The starting design is an 80-residue helical minibinder against the major tail protein of an unclassified Ackermannviridae phage, or possibly one domain of that protein.

Target: MTTITQLRNIETSATIVINAEDSKLAQFRNATLEGFTGGQTSFRNMLNGKTASVKGWVLEEIEEVKVLKVAEFNAVAILEDINVDVIKEAKTETYGTVVGQYGRTQINPLQNGKFSIMFFPKKDVDAQAVCDLVGRGDVKAQYTKMGKVTRTELNELLANLA

Starting design: SSSEEAREYIELMAEFAEDIVSSDGEDRPFEILNFRNYFDEKAEEIEDEELRQAFRQMVDEVMTALKNGEDYETILEIMQ

Structure prediction before any mutation:
């Protein structure tokens, strides 16, 4: 819903964010420090819609959701929202875990909103039979890859593995 | 015996490493994590202290090679 105003250079793909709360002069000086190659008058004309581009720079408004999505991935919050036990390794890997009748399911949140699922069967459980039951899976030496699933698919999978 | 257990775990480690080398990039960090957790646990089952430490060092070397994206043949050389 909220948009971000920026300059993008169509030749280099560089971007400069414009802070609308700054004065026009501060916006220009900041843009110049960040690599804008035009003058103050052409900068102002671009911002007020009189000029479409200046030396390869164009004005864009982009959706804040896209920017926030890249900047705000939070594996712990995602896993807490689906109400699974959270295992947080130091530094890089956070995943969920659920223990069911056939074994332990590891739930790896991905940045695209899906989950990568790894299943660890209990002793004497036939991993292939579990794959047949849930309709997915590739049995590996120590665990079973159950693929990348949406939240809806995850809920169904966990119910079948419970 | 400790010697027989270590050999079994080394063979399993080679199998696990082959799966990781062939995996896609999104899953690989989680697979390497699972590798470490599994073999750190198995190291505790080796009663001979000297063999246990040698096994832990081998796991660390294989982990480093996996993180560096080394090919399977290079990783096998670590395990003899």
């Amino acid at each position: 819903m909220t948009t971000i105003t920026q300059l993008r250079n169509i030749e280099t793909s560089a971007t400069i964010v414009i802070n609308a709360e700054d004065s026009k002069l501060a916006q220009f000086r900041n843009a110049t420090l960040e690599g804008f190659t035009g003058g103050q008058t052409s900068f102002r004309n671009m911002l007020n819609g009189k000029t479409a581009s200046v030396k390869g720079w164009v004005l864009e408004e982009i959706e804040e959701v896209k920017v926030l999505k890249v900047a705000e991935f939070n594996a712990v919050a995602i896993l807490e929202d689906i109400n699974v036990d959270v295992i947080k390794e130091a530094k890089t890997e956070t995943y969920g875990t659920v223990v069911g009748q056939y074994g332990r399911t590891q739930i790896n949140p991905l940045q695209n909103g899906k989950f990568s699922i790894m299943f660890f069967p209990k002793k004497d459980v036939d991993a292939q039979a579990v794959c047949d039951l849930v309709g997915r899976g590739d049995v590996k030496a120590q665990y079973t890859k159950m693929g990348k699933v949406t939240r809806t698919e995850l809920n169904e999978l966990l119910a079948n593995l419970a | 015996s400790s010697s027989e257990e270590a050999r079994e775990y080394i063979e399993l480690m080679a199998e696990f490493a082959e799966d990781i080398v062939s995996s896609d990039g999104e899953d690989r960090p989680f697979e390497i994590l699972n590798f470490r957790n599994y073999f750190d646990e198995k190291a505790e089952e080796i009663e001979d202290e000297e063999l246990r430490q040698a096994f832990r060092q081998m796991v660390d070397e294989v982990m480093t090679a996996l993180k560096n994206g080394e090919d399977y043949e290079t990783i096998l050389e670590i395990m003899q």

Helix 2 of the binder lies across the target's strands. Its F30 rests against the target's E93, N108 and M118, its L33 against E89 and Y95, and its N34 hydrogen-bonds to Q106. The binder's D24, E26 and E31 pair with the target's K145 or K148, while F16 and D19 on helix 1 meet the target loop from K140 to Q142.

All structures and effects on binding here are computed, not measured. Each design places replacements in the binder and is compared with the working design, the best one so far.

## Design 1: positions 16 and 37

F16→N with N37→Y is flagged as probably tighter than the starting design. On helix 1, N16 trades the ring's contact with the target's Q142 for a hydrogen bond. On helix 2, N37 only grazes the target's E89, whereas the longer tyrosine lies against it and forms a hydrogen bond. Either could account for the gain, and both enter the working design.

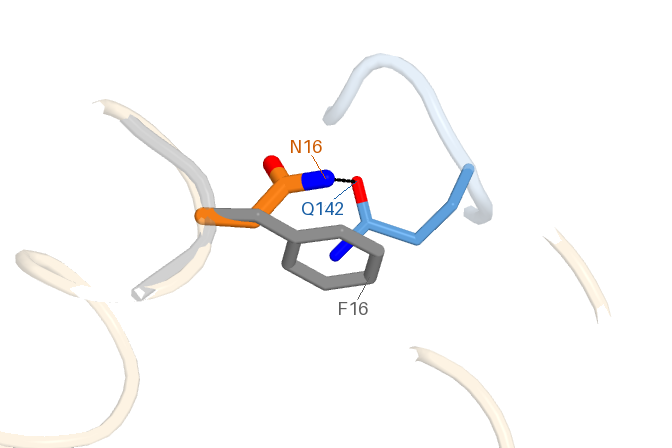
F16→N beside the target's Q142, with the old side chain gray, the new one orange and target residues blue. Dashes in these pictures mark polar contacts in a single prediction; a bond that most other predictions lack is treated as absent in the text.

## Design 2: positions 12, 25 and 34

From what the model says, L12→K, G25→R and N34→G likely diminish binding greatly. The binder has no reliable placement. L12 and G25 have little or no contact to lose, but N34 bonds to the target's Q106 and touches Y143. Glycine removes that side chain and tends to loosen helices, making it the natural suspect.

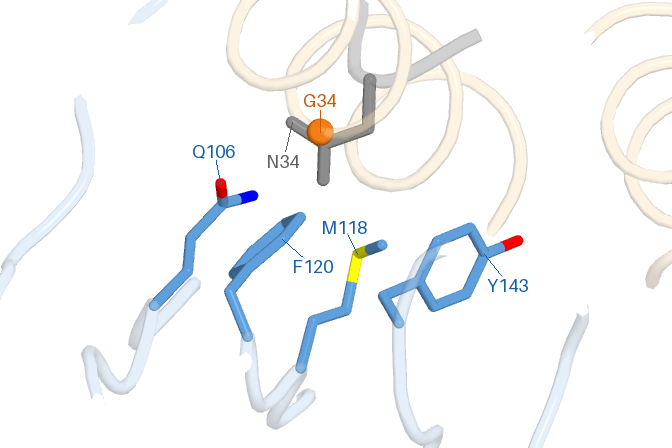
N34→G near the target's Q106, M118, F120 and Y143.

## Design 3: positions 30, 31 and 34

Swapping in F30→V, E31→M and N34→S is expected to leave a much weaker binder, with its position unresolved. Valine is small for the space F30 fills among the target's E93, Y95, N108 and M118. Methionine cannot keep E31's salt bridge to the target's K145, and serine may fall short of Q106.

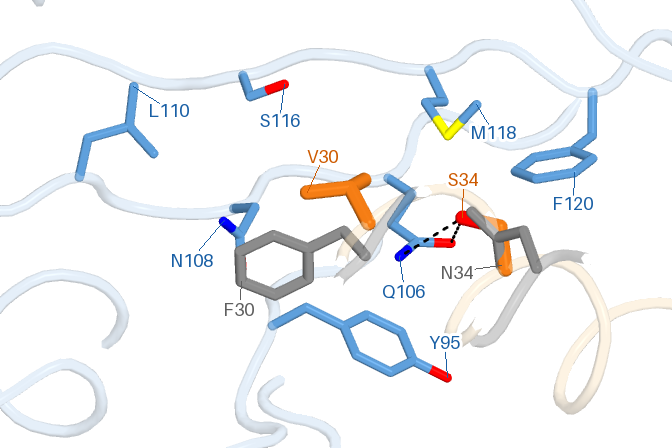
F30→V and N34→S near the target's Y95, Q106, N108 and M118.

## Design 4: positions 26, 29 and 30

E26→L, P29→N and F30→I come out as probably far looser than the working design. No dependable arrangement emerges. Leucine removes the charge that pairs with the target's K148, and asparagine displaces a proline resting against the target's E93. Isoleucine keeps position 30 hydrophobic but lacks the broad ring, which may matter.

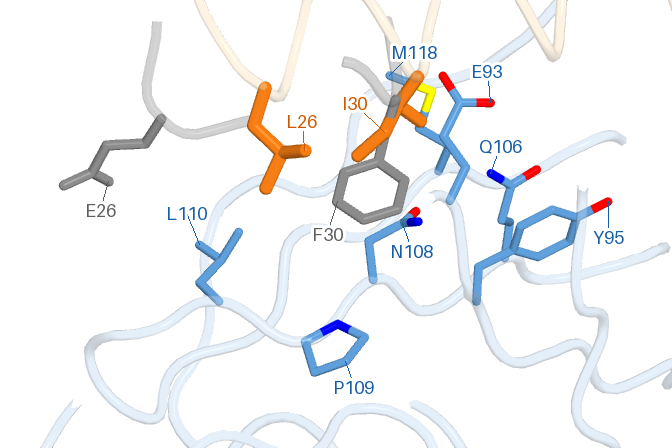
F30→I and E26→L near the target's E93, Y95, N108 and M118.

## Design 5: positions 24 and 34

By the model's account, D24→E with N34→G likely reduces binding sharply. Where the binder sits is uncertain. Glutamate preserves the charge that loop residue D24 offers the target's K148, though on a longer side chain. Glycine again strips position 34 of its bond to the target's Q106, and seems the more disruptive change.

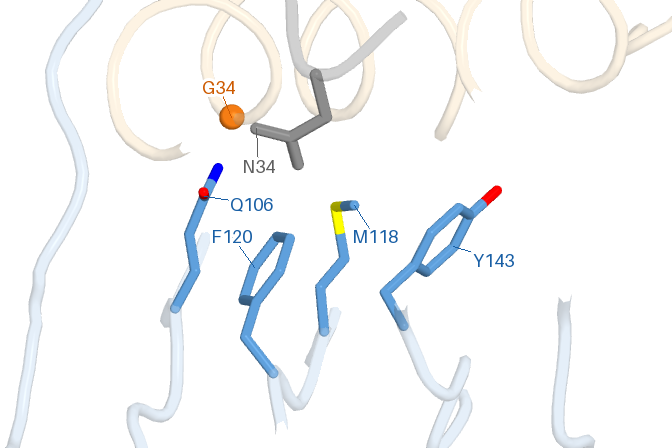
N34→G beside the target's Q106, M118, F120 and Y143.

## Design 6: positions 19, 27 and 38

Introducing D19→E, D27→Q and Y38→H should leave a far weaker binder in the prediction, without a settled position. All three alter existing contacts: D19's salt bridge to the target's K140, D27's hydrogen bond to S116, and Y38's fit against A141 and Q142. The changes are chemically modest, and the contacts do not single out a cause.

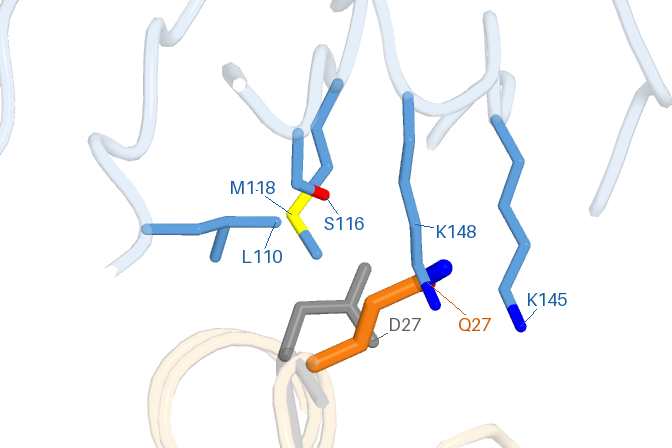
D27→Q near the target's S116, M118, K145 and K148.

## Design 7: positions 16, 34 and 37

N16→F, N34→M and Y37→N are flagged as probably tighter than the working design. M34 gives up the hydrogen bond to the target's Q106 and nestles among Y95, Q106, M118 and F120. The restored F16 contacts the target's M118, Q142 and Y143, and N37 bonds to Y95, where tyrosine bonded to E89.

Two of these replacements undo design 1, so this is simply the starting sequence plus N34→M. That isolates methionine as a predicted gain over the start, plausibly because its flexible, nonpolar chain fills a largely hydrophobic patch. This becomes the working design.

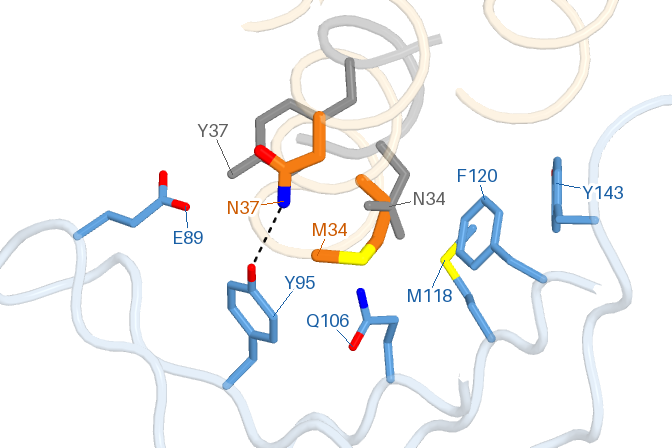
N34→M and Y37→N among the target's E89, Y95, Q106, M118 and F120.

## Design 8: positions 12, 33 and 38

The model suggests that L12→P, L33→E and Y38→F likely diminish binding. P12 still touches the target's Q142 but loses a backbone hydrogen bond to it, and proline may strain helix 1. E33 keeps contact with the target's Y95 but shifts from E93 to T92, possibly through charge repulsion. F38 retains tyrosine's contacts with the target's F120 and Q142. Elsewhere, the binder's E26 loses its salt bridge.

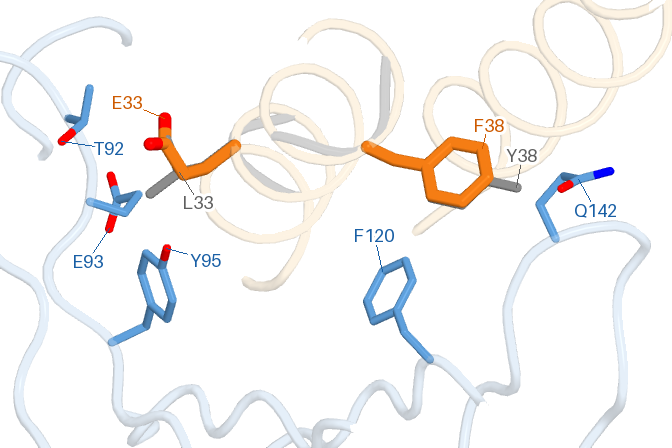
L33→E and Y38→F near the target's T92, E93, Y95, F120 and Q142.

## Design 9: positions 26 and 67

Swapping in E26→K and K67→D is predicted to leave a much weaker binder. Neither new residue holds a lasting contact. Lysine puts a like charge where E26 paired with the target's K148, and aspartate on helix 3 does the same where K67 brushed the target's E93. Repulsion is a plausible cause, and the binder's L12 and F16 also lose contacts with the target's Q142.

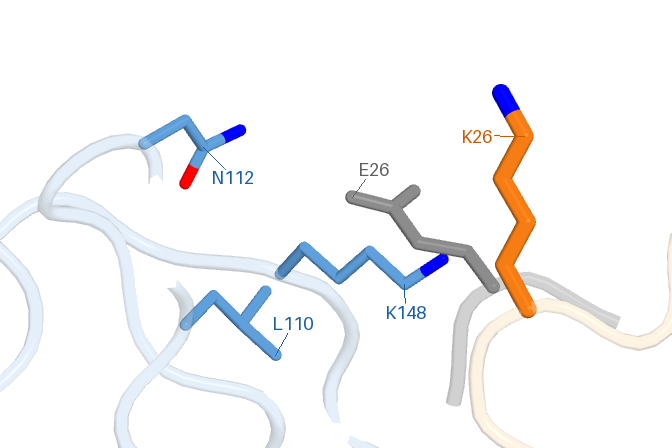
E26→K near the target's L110, N112 and K148.

## Design 10: positions 12, 30 and 33

L12→K, F30→M and L33→Y rate as probably far looser than the working design. The binder cannot be placed with confidence. L12 normally meets the target's Q142, while F30 spans Y95, Q106, I107, N108 and M118. Methionine may cover that surface poorly, and tyrosine may be too bulky for L33's place against the target's E93 and Y95.

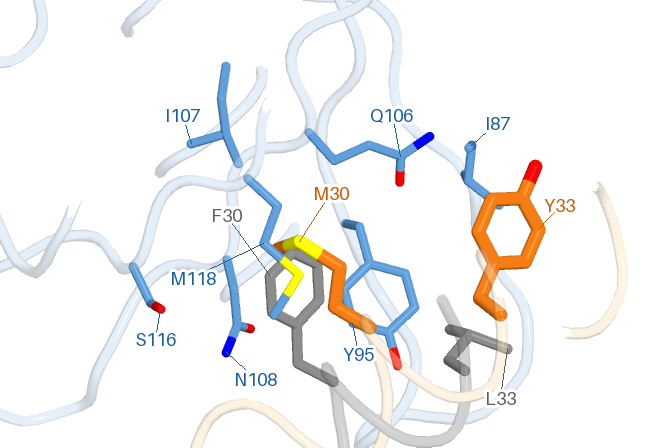
F30→M and L33→Y near the target's Y95, Q106, I107, N108 and M118.

## Design 11: positions 24, 26 and 33

According to the model, D24→E, E26→Q and L33→A likely cut binding severely. The prediction settles on no clear fit. Both original acids pair with the target's K148, and these replacements lengthen one and neutralize the other. Alanine also removes most of the side chain lying against the target's E93 and Y95, so lost charge and lost packing may both contribute.

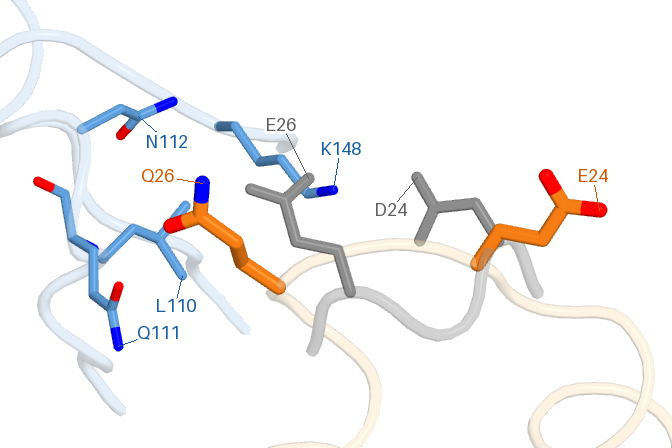
E26→Q and D24→E near the target's L110, Q111, N112 and K148.

## Design 12: positions 15 and 33

With E15→Y and L33→G, the binder is expected to be far weaker, and its placement is unreliable. E15 only skims the target's A141 and Q142, though a bulky ring could crowd that loop. Glycine erases L33's side-chain contact with the target's E93 and Y95 and may destabilize helix 2.

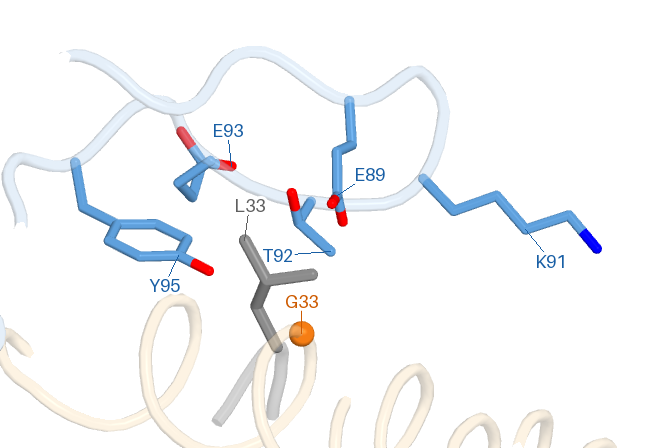
L33→G near the target's E89, T92, E93 and Y95.

## Design 13: positions 16, 27 and 30

F16→L, D27→L and F30→M are flagged as probably much looser than the working design. No trustworthy complex results. The binder loses both rings that flank the target's M118, and leucine cannot reproduce D27's hydrogen bonds to the target's N108 and S116. Keeping positions 16 and 30 hydrophobic does not appear to be enough here.

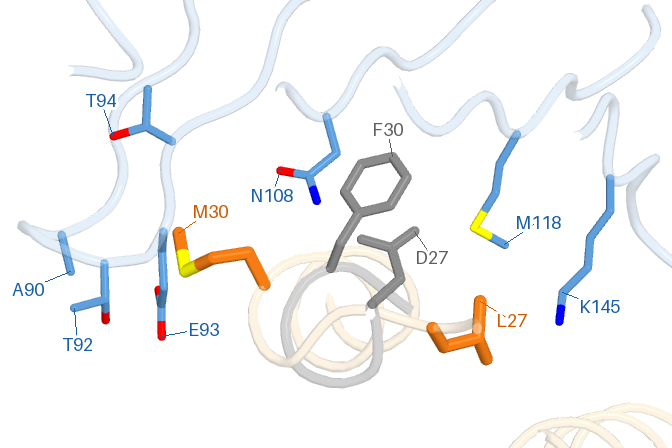
F30→M and D27→L near the target's E93, N108, M118 and K145.

## Design 14: positions 12, 25 and 37

From what the model says, L12→K, G25→R and N37→Y likely enhance binding. K12 stays against the target's Q142 without the backbone hydrogen bond, and R25, like glycine, makes no persistent contact. Y37 exchanges asparagine's bond to the target's Y95 for one to R104, and lays its ring against R104, Q106 and F120. The binder's E15 gains a hydrogen bond to the target's Q142, while D19 and D24 lose salt bridges.

Tyrosine's wider contact is the likeliest explanation, though it is not isolated. All three enter the working design. K12 and R25 also appear in design 2, which strengthens the suspicion against glycine at 34.

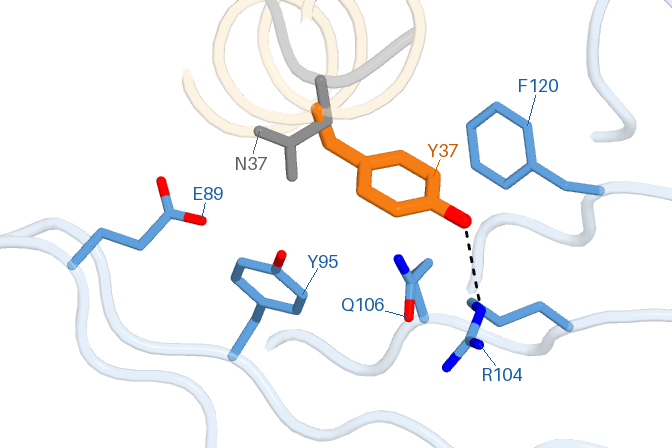
N37→Y among the target's Y95, R104, Q106 and F120.

## Design 15: positions 15, 26 and 38

Swapping in E15→A, E26→F and Y38→T is predicted to leave a much weaker binder. Both E15 and Y38 hydrogen-bond to the target's Q142. Their shorter replacements lose those bonds and hardly reach the target's A141 and F120, respectively. F26 merely brushes the target's K148, with no salt bridge. Any of these losses could contribute.

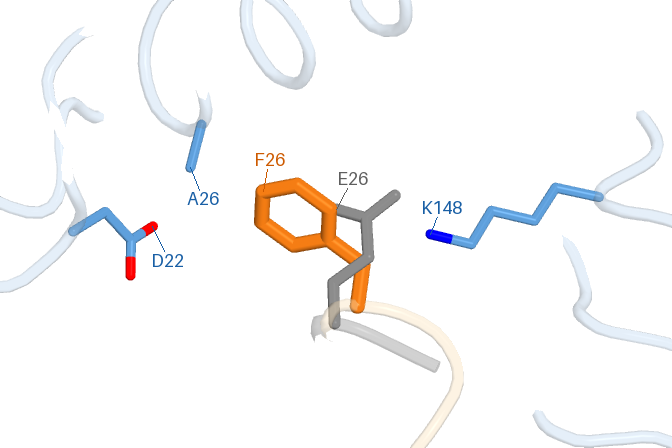
E26→F near the target's D22, A26 and K148.

## What the target wants

The best design overall is design 14, which carries L12→K, G25→R, N34→M and N37→Y. Its interface is confidently modelled, and it is predicted to bind far better than the start.

Final design: SSSEEAREYIEKMAEFAEDIVSSDREDRPFEILMFRYYFDEKAEEIEDEELRQAFRQMVDEVMTALKNGEDYETILEIMQ

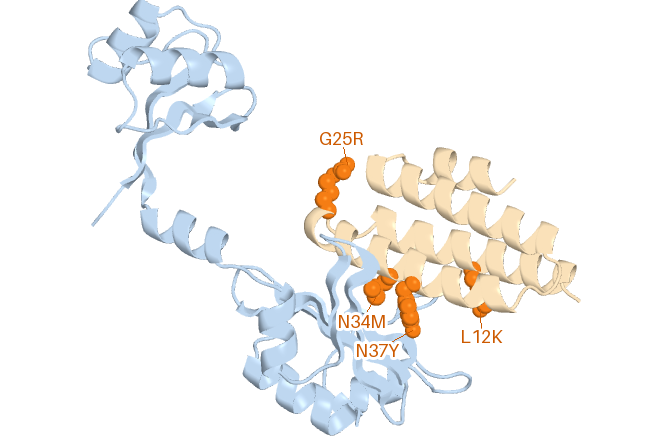
The final complex, with the target pale blue, the binder pale orange and side chains that differ from the start as orange spheres.

The predictions favor a hydrophobic face on helix 2: phenylalanine at 30, leucine at 33 and methionine at 34, covering the target's Y95, Q106, M118 and F120. Methionine has the most direct support, since the other lessons come from combined replacements. Tyrosines at 37 and 38 extend this face and hydrogen-bond to the target's R104 and Q142. On helix 1, E15, F16 and D19 hold the target loop from K140 to Y143.

Around that core, the predictions favor complementary charges. The binder's E26, D27 and E31 pair with the target's K145 or K148, and its R36 with the target's E89 and E93. They argue against glycine or other small residues at 33 and 34, against losing the ring at 30, and against removing or reversing the negative charge at 26.